The target is an ANTAR domain-containing protein from an unclassified Streptomyces.

Target sequence: MDRSRSTAPARGEAPASPGGAGPARRIGELRREARRLQEALVSHAVVDQATGVIITLGALRPDEGLEVLRSVSRRTGRALADVARLIVEWPSRDRLPDDVGPALRAALEEAGGG

Starting binder sequence: SPEDVDEELKRRYIENLPRLSPSELADNLYIFLLFAENGNEEIAEGFERAFAELSEEEQEEVLRRIERKLA

The two are predicted to dock like this:
Amino acid sequence: MDRSRSTAPARGEAPASPGGAGPARRIGELRREARRLQEALVSHAVVDQATGVIITLGALRPDEGLEVLRSVSRRTGRALADVARLIVEWPSRDRLPDDVGPALRAALEEAGGG
Amino acid sequence: SPEDVDEELKRRYIENLPRLSPSELADNLYIFLLFAENGNEEIAEGFERAFAELSEEEQEEVLRRIERKLA
């Protein structure tokens, strides 16, 4: 029935793809997308990024993270955006400032009780 | 001491990574990149492990959510 001359799929297609779900390939995709996201969100997203870290730290519901961030701001006397920046910079500095870490732990314990 | 609290918070972060949903993994992706780029191998590997332990459908969900954030 089908007498088409050629069924040649395109040549030069992707080299040997890992089985589509290969862990190293998927991690590479994750890292590339993270970089693109970072570049798109840099200065406008610091509170949102800090909130995401806080939600993970405390296993919180999504709406609870900002209140923890506000609690840390109140406990330390630092502006909200400054606290957020310190939390986002935590990976680069390897350590939270001496007042921020304890305030964050206390705020997380307060939220966990609620 | 502040050092003890800091290490406790890092440990809590690592311990909670396996519990993250695809949406939560996507929300933490920026921080994952920063930890990886700044040499915190324990946290970076923990994040990668949490992602790798998801089903293929869930992994695709994480990537799809990231693409939505970029759109």

All structures and binding outcomes here were predicted by computer rather than measured, with designs judged by a model's score for the interface.

## Step 1: position 2

Changing P to N at position 2, in the binder's first helix, gave a design far superior to the starting one by the score. Proline had only rested against target D98, whereas asparagine, whose amide can donate to a carboxylate, also hydrogen-bonded to it.

The pose shifted too, so that bond may not explain the whole gain. Binder Y13 gained packing on target W90, binder K10 bonded to the target's R93 backbone, and binder E8 came near the like-charged target E109. Binder D6 stopped packing on W90, and the salt bridges from binder E3 and K10 to target R95 and D94 were lost. N2 was carried forward.

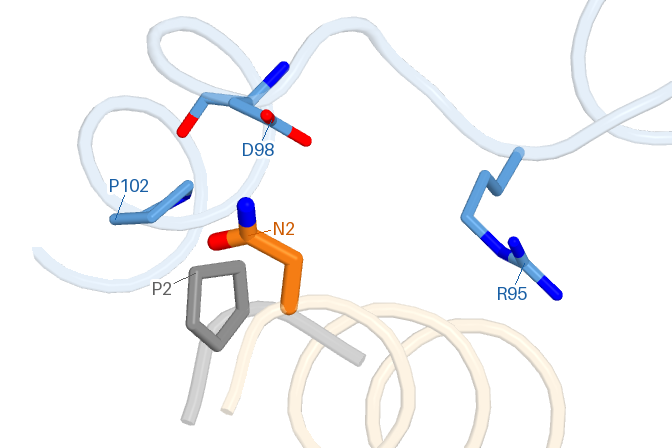
P to N at position 2 near target R95, D98 and P102, with the old side chain gray, the new one orange and target residues blue. Each close-up shows one of several predicted models, with close polar atoms joined by dashes; some don't hold up in repeat predictions, and the text doesn't count them.

## Step 2: position 38

N to Q at position 38, in a binder loop, was far inferior by the score to the best design so far. The asparagine had only grazed target S92, yet lengthening it by one methylene left no reliable pose. So faint a contact did not explain the drop, and N38 stayed.

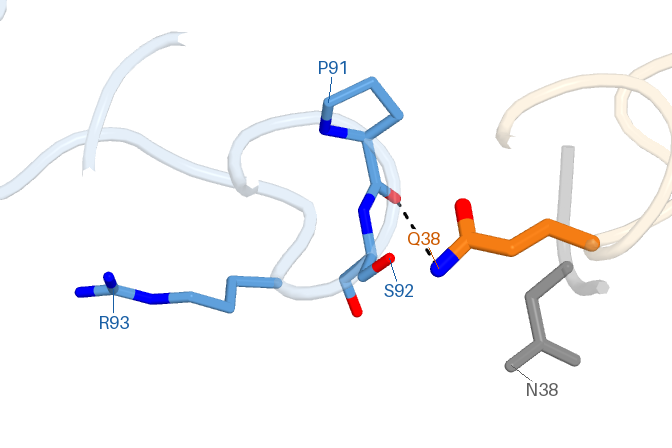
N to Q at position 38, with target P91, S92 and R93.

## Step 3: positions 31 and 36

Two substitutions, I to L at position 31 in the second helix and A to G at position 36 in the following loop, together proved superior by the score. Isoleucine had packed on target Q49, V53 and V88, while leucine touched only Q49. Glycine kept alanine's backbone hydrogen bond to target R31. These contacts did not account for the gain, and neither substitution could be credited alone. Both joined the best design so far.

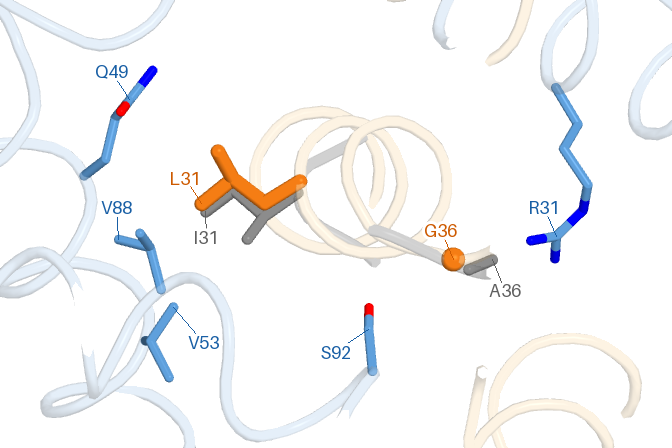
I to L at position 31 and A to G at position 36, with target R31, Q49, V53, V88 and S92.

## Step 4: position 70

With L to F at position 70, in the fourth helix, the score was essentially unchanged. Leucine had lain against target L30, E33, A34 and L37, but phenylalanine found no lasting contact. Binder L33 and G36 also lost their contacts with target R31, and binder I66 left target L30. Why these losses cost so little was unclear. L70 was retained.

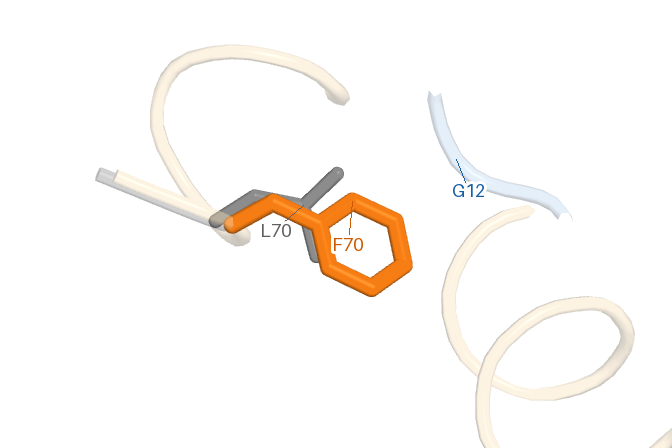
L to F at position 70, with the old binder laid onto the new pose and target G12 drawn.

## Step 5: positions 6 and 8

The score rated D to Y at position 6, paired with E to D at position 8, inferior to the best design so far. In this first helix, tyrosine gave up aspartate's hydrogen bond to target W90 and its packing on R95. It bonded to the target backbone at L96 and P97 and packed on L96 and G101. The shorter acid at position 8 lost the salt bridge to target R105. Either loss could have mattered, and the pair was dropped.

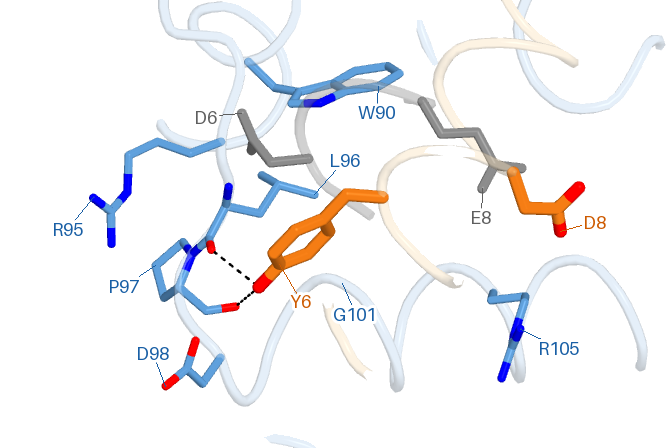
D to Y at position 6 and E to D at position 8, with target W90, R95, L96, P97, D98, G101 and R105.

## Step 6: positions 8 and 9

Combining E to R at position 8 with L to K at position 9 was far inferior by the score. Binder E8 had paired with target R105, and binder L9 had nestled among target L57, W90, G101, L104 and R105. The variant had no dependable pose. Charge repulsion at position 8 and burial of a charge at position 9 were both plausible causes, and neither substitution was kept.

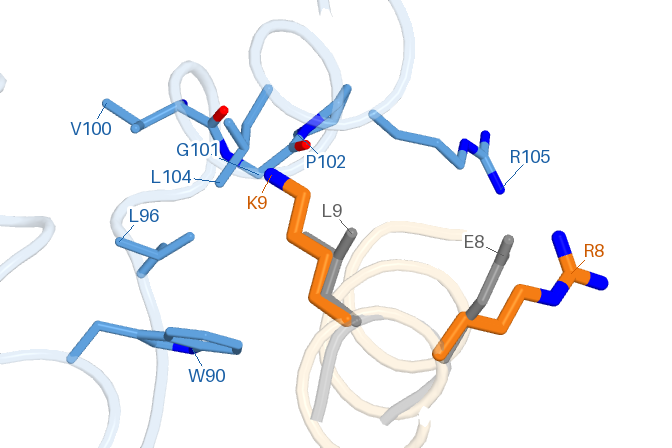
E to R at position 8 and L to K at position 9, laid onto the earlier pose beside target W90, L96, V100, G101, P102, L104 and R105.

## Step 7: position 28

N to T at position 28, in the second helix, left the design far inferior by the score. Asparagine had hydrogen-bonded to target T56, which threonine merely brushed, and binder D6 lost its bond to the target's L96 backbone. Threonine is also polar, but it probably lacked the reach and geometry for the bond to T56. N28 remained.

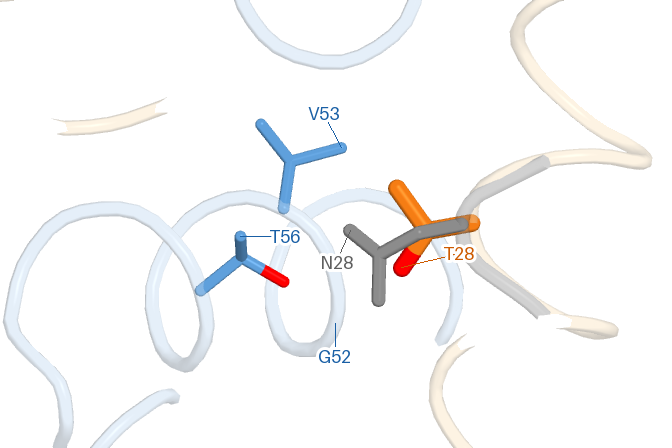
N to T at position 28, with target G52, V53 and T56.

## Step 8: position 5

By the score, V to E at position 5 in the first helix was inferior. Valine had packed on target G101 and R105, while glutamate touched P102 and R105 without forming a salt bridge. Binder L9 lost target L104, although binder L34 and F51 gained contacts farther away. A compact nonpolar side chain seemed to suit this spot better, and V5 was kept.

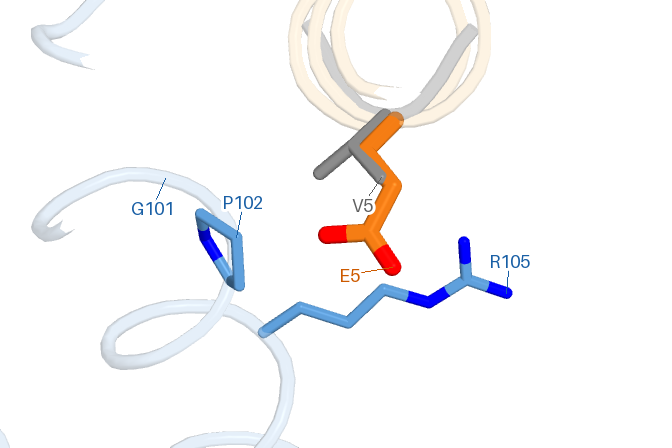
V to E at position 5, with target G101, P102 and R105.

## Step 9: position 30

Substituting Y to I at position 30, in the second helix, produced an inferior design by the score. Tyrosine had scarcely reached target Q49, and isoleucine made no persistent contact. Binder L70 also came away from target L37, so the ring may have helped indirectly by positioning the binder's helices. Y30 stayed.

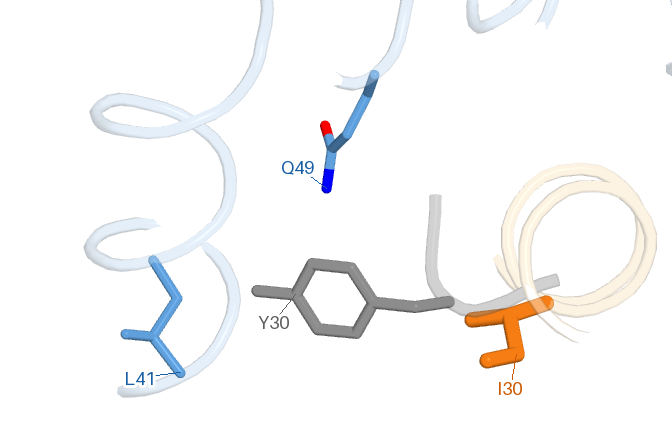
Y to I at position 30, with target L41 and Q49.

## Step 10: position 6

Made on its own, D to Y at position 6 was inferior by the score. Tyrosine bonded to the target backbone at L96, P97 and D98 and packed on L96 and G101. It again lacked aspartate's contacts with target W90 and R95, and binder L9 lost target L104. This substitution could therefore set the design back without the change at position 8, perhaps because a small acid accepts the tryptophan's hydrogen bond without disturbing nearby packing. D6 was retained.

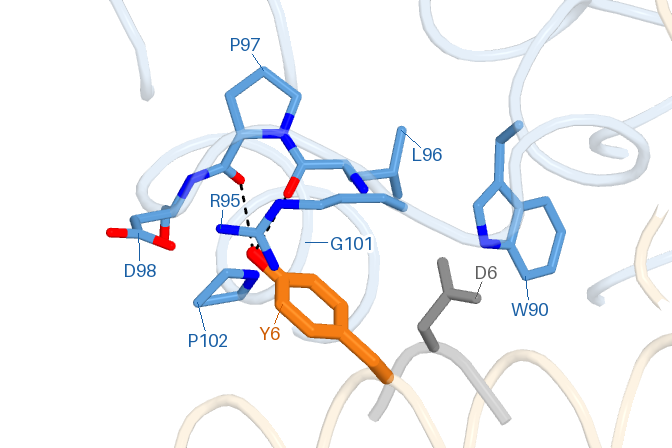
D to Y at position 6, with target W90, R95, L96, P97, D98, G101 and P102.

## Step 11: position 36

G to E at position 36 scored about level with the best design so far. Glycine's backbone hydrogen bond to target R31 gave way to packing and a salt bridge with the same arginine. Binder L34, E37 and F51 gained contacts with target L41, R93 and I27, respectively. The extra contacts brought no clear benefit, possibly because water competes for surface charge pairs. G36 stayed.

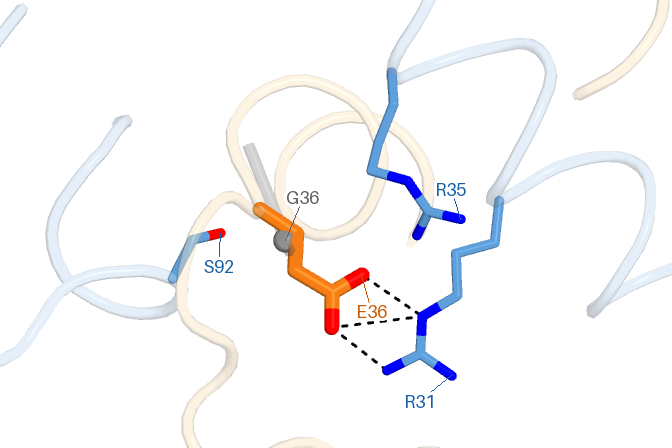
G to E at position 36, with target R31, R35 and S92.

## Step 12: position 67

The score hardly moved for E to D at position 67, in the fourth helix. Glutamate had leaned on target L30, whereas the shorter aspartate held no stable contact, and binder G36 lost its bond to target R31. Both contacts appeared dispensable, but with nothing gained, E67 remained.

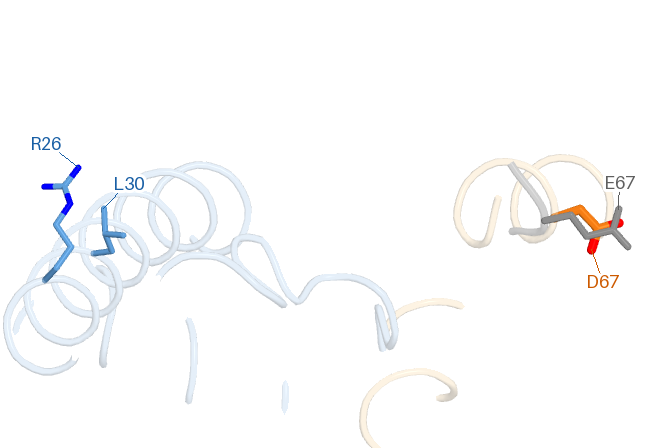
E to D at position 67, with target R26 and L30.

## Step 13: positions 20 and 60

Together, L to W at position 20 and E to W at position 60 were far inferior by the score. In the first loop, W20 touched target I55 as well as T56, which leucine had already reached. In the fourth helix, W60 traded glutamate's salt bridge with target R26 for packing on G22, P23 and R26. The lost charge pair or the bulk of either ring might have outweighed the added packing. Neither was carried forward.

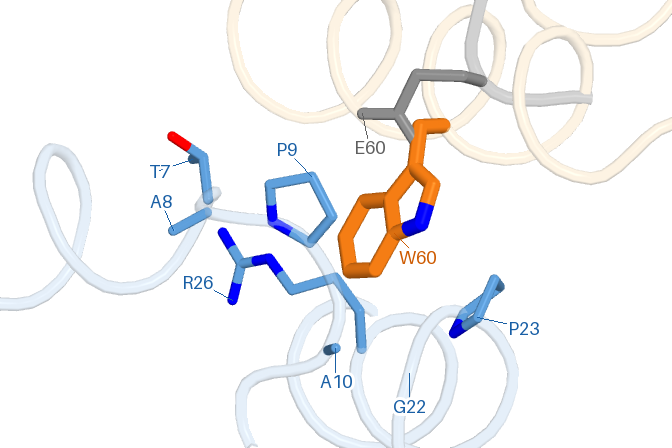
E to W at position 60, with target T7, A8, P9, A10, G22, P23 and R26.

## Step 14: position 17

L to P at position 17, in the first helix, came out far inferior by the score. Leucine had been in only marginal contact with target T56, but the variant yielded no trustworthy pose. Proline lacks the backbone NH that helices rely on, so the damage probably lay in the binder's own fold. L17 was kept.

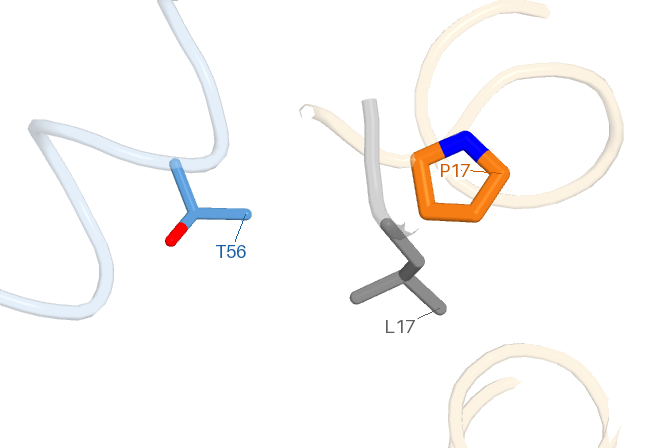
L to P at position 17, laid onto the earlier pose beside target T56.

## Step 15: positions 10 and 28

Pairing K to R at position 10 with N to Y at position 28 gave a far inferior design by the score. Arginine kept lysine's packing on target W90 and added bonds to the target backbone at W90, R93 and D94. Tyrosine lost the hydrogen bond to target T56, bonding to and packing on G52 instead. Binder L33, I66 and L70 also lost packing. The missing T56 bond echoed step 7, although the arginine's share could not be separated. Both were discarded.

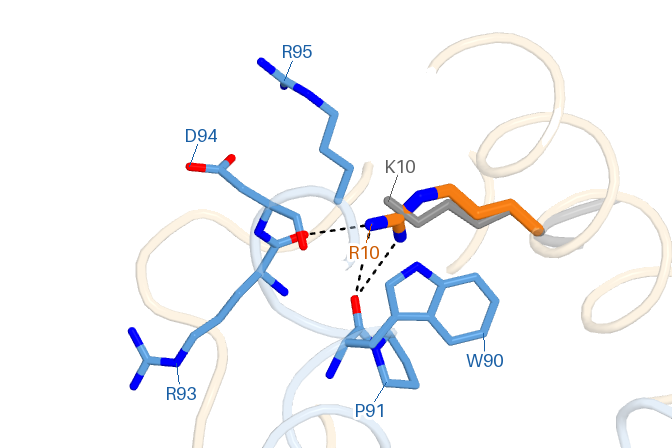
K to R at position 10, with target W90, P91, R93, D94 and R95.

## Step 16: position 31

For L to H at position 31, the score was far inferior to that of the best design so far. Histidine kept leucine's contact with target Q49 and added V88, so lost packing at this residue was not the explanation. A polar ring may have fitted poorly beside the target's valines, where the aliphatic leucine and isoleucine had been accommodated. L31 stayed.

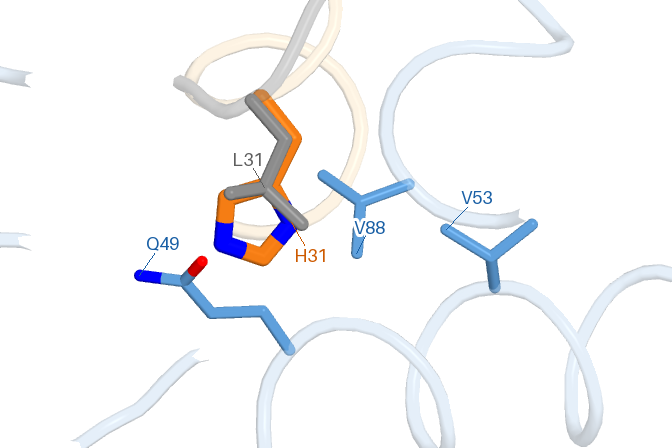
L to H at position 31, with target Q49, V53 and V88.

## The final design

The best design overall came from step 3 and carried N2, L31 and G36. It was far superior to the start by the score, and its interface was predicted with confidence.

Final binder sequence: SNEDVDEELKRRYIENLPRLSPSELADNLYLFLLFGENGNEEIAEGFERAFAELSEEEQEEVLRRIERKLA

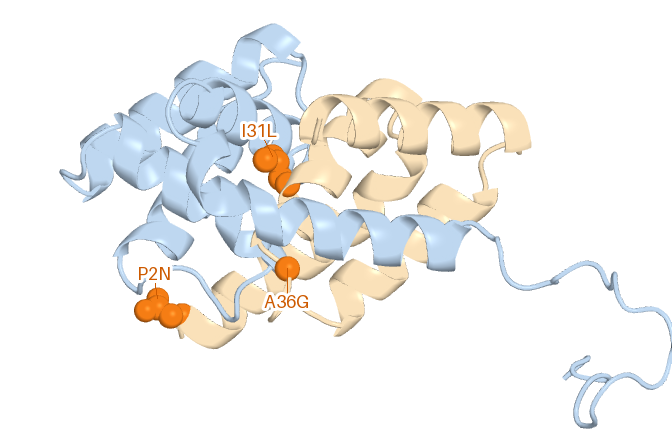
The whole final complex, with the target pale blue, the binder pale orange and the side chains that differ from the start as orange spheres.

## What the predictions favor

Along the binder's first helix, the predictions favored asparagine at position 2 facing target D98, a small nonpolar residue at 5 against target G101, and aspartate at 6 bonded to target W90. Binder L9 sat in the target's hydrophobic patch around L57, W90 and L104, and binder E8 paired with target R105, though neither was varied alone. Binder Y13 and N16 added contacts around target T56 and L57 but went untested.

In the second helix, the model preferred asparagine at position 28, bonded to target T56, tyrosine at 30 and an aliphatic side chain at 31. Binder positions 36, 67 and 70 tolerated the single substitutions tried on the final design.

The predictions argued against proline at binder position 17, histidine at 31, glutamine at 38, positive charges at both 8 and 9, and tryptophans at both 20 and 60. Extra contacts did not reliably improve predicted binding, especially when they displaced a well-placed polar interaction.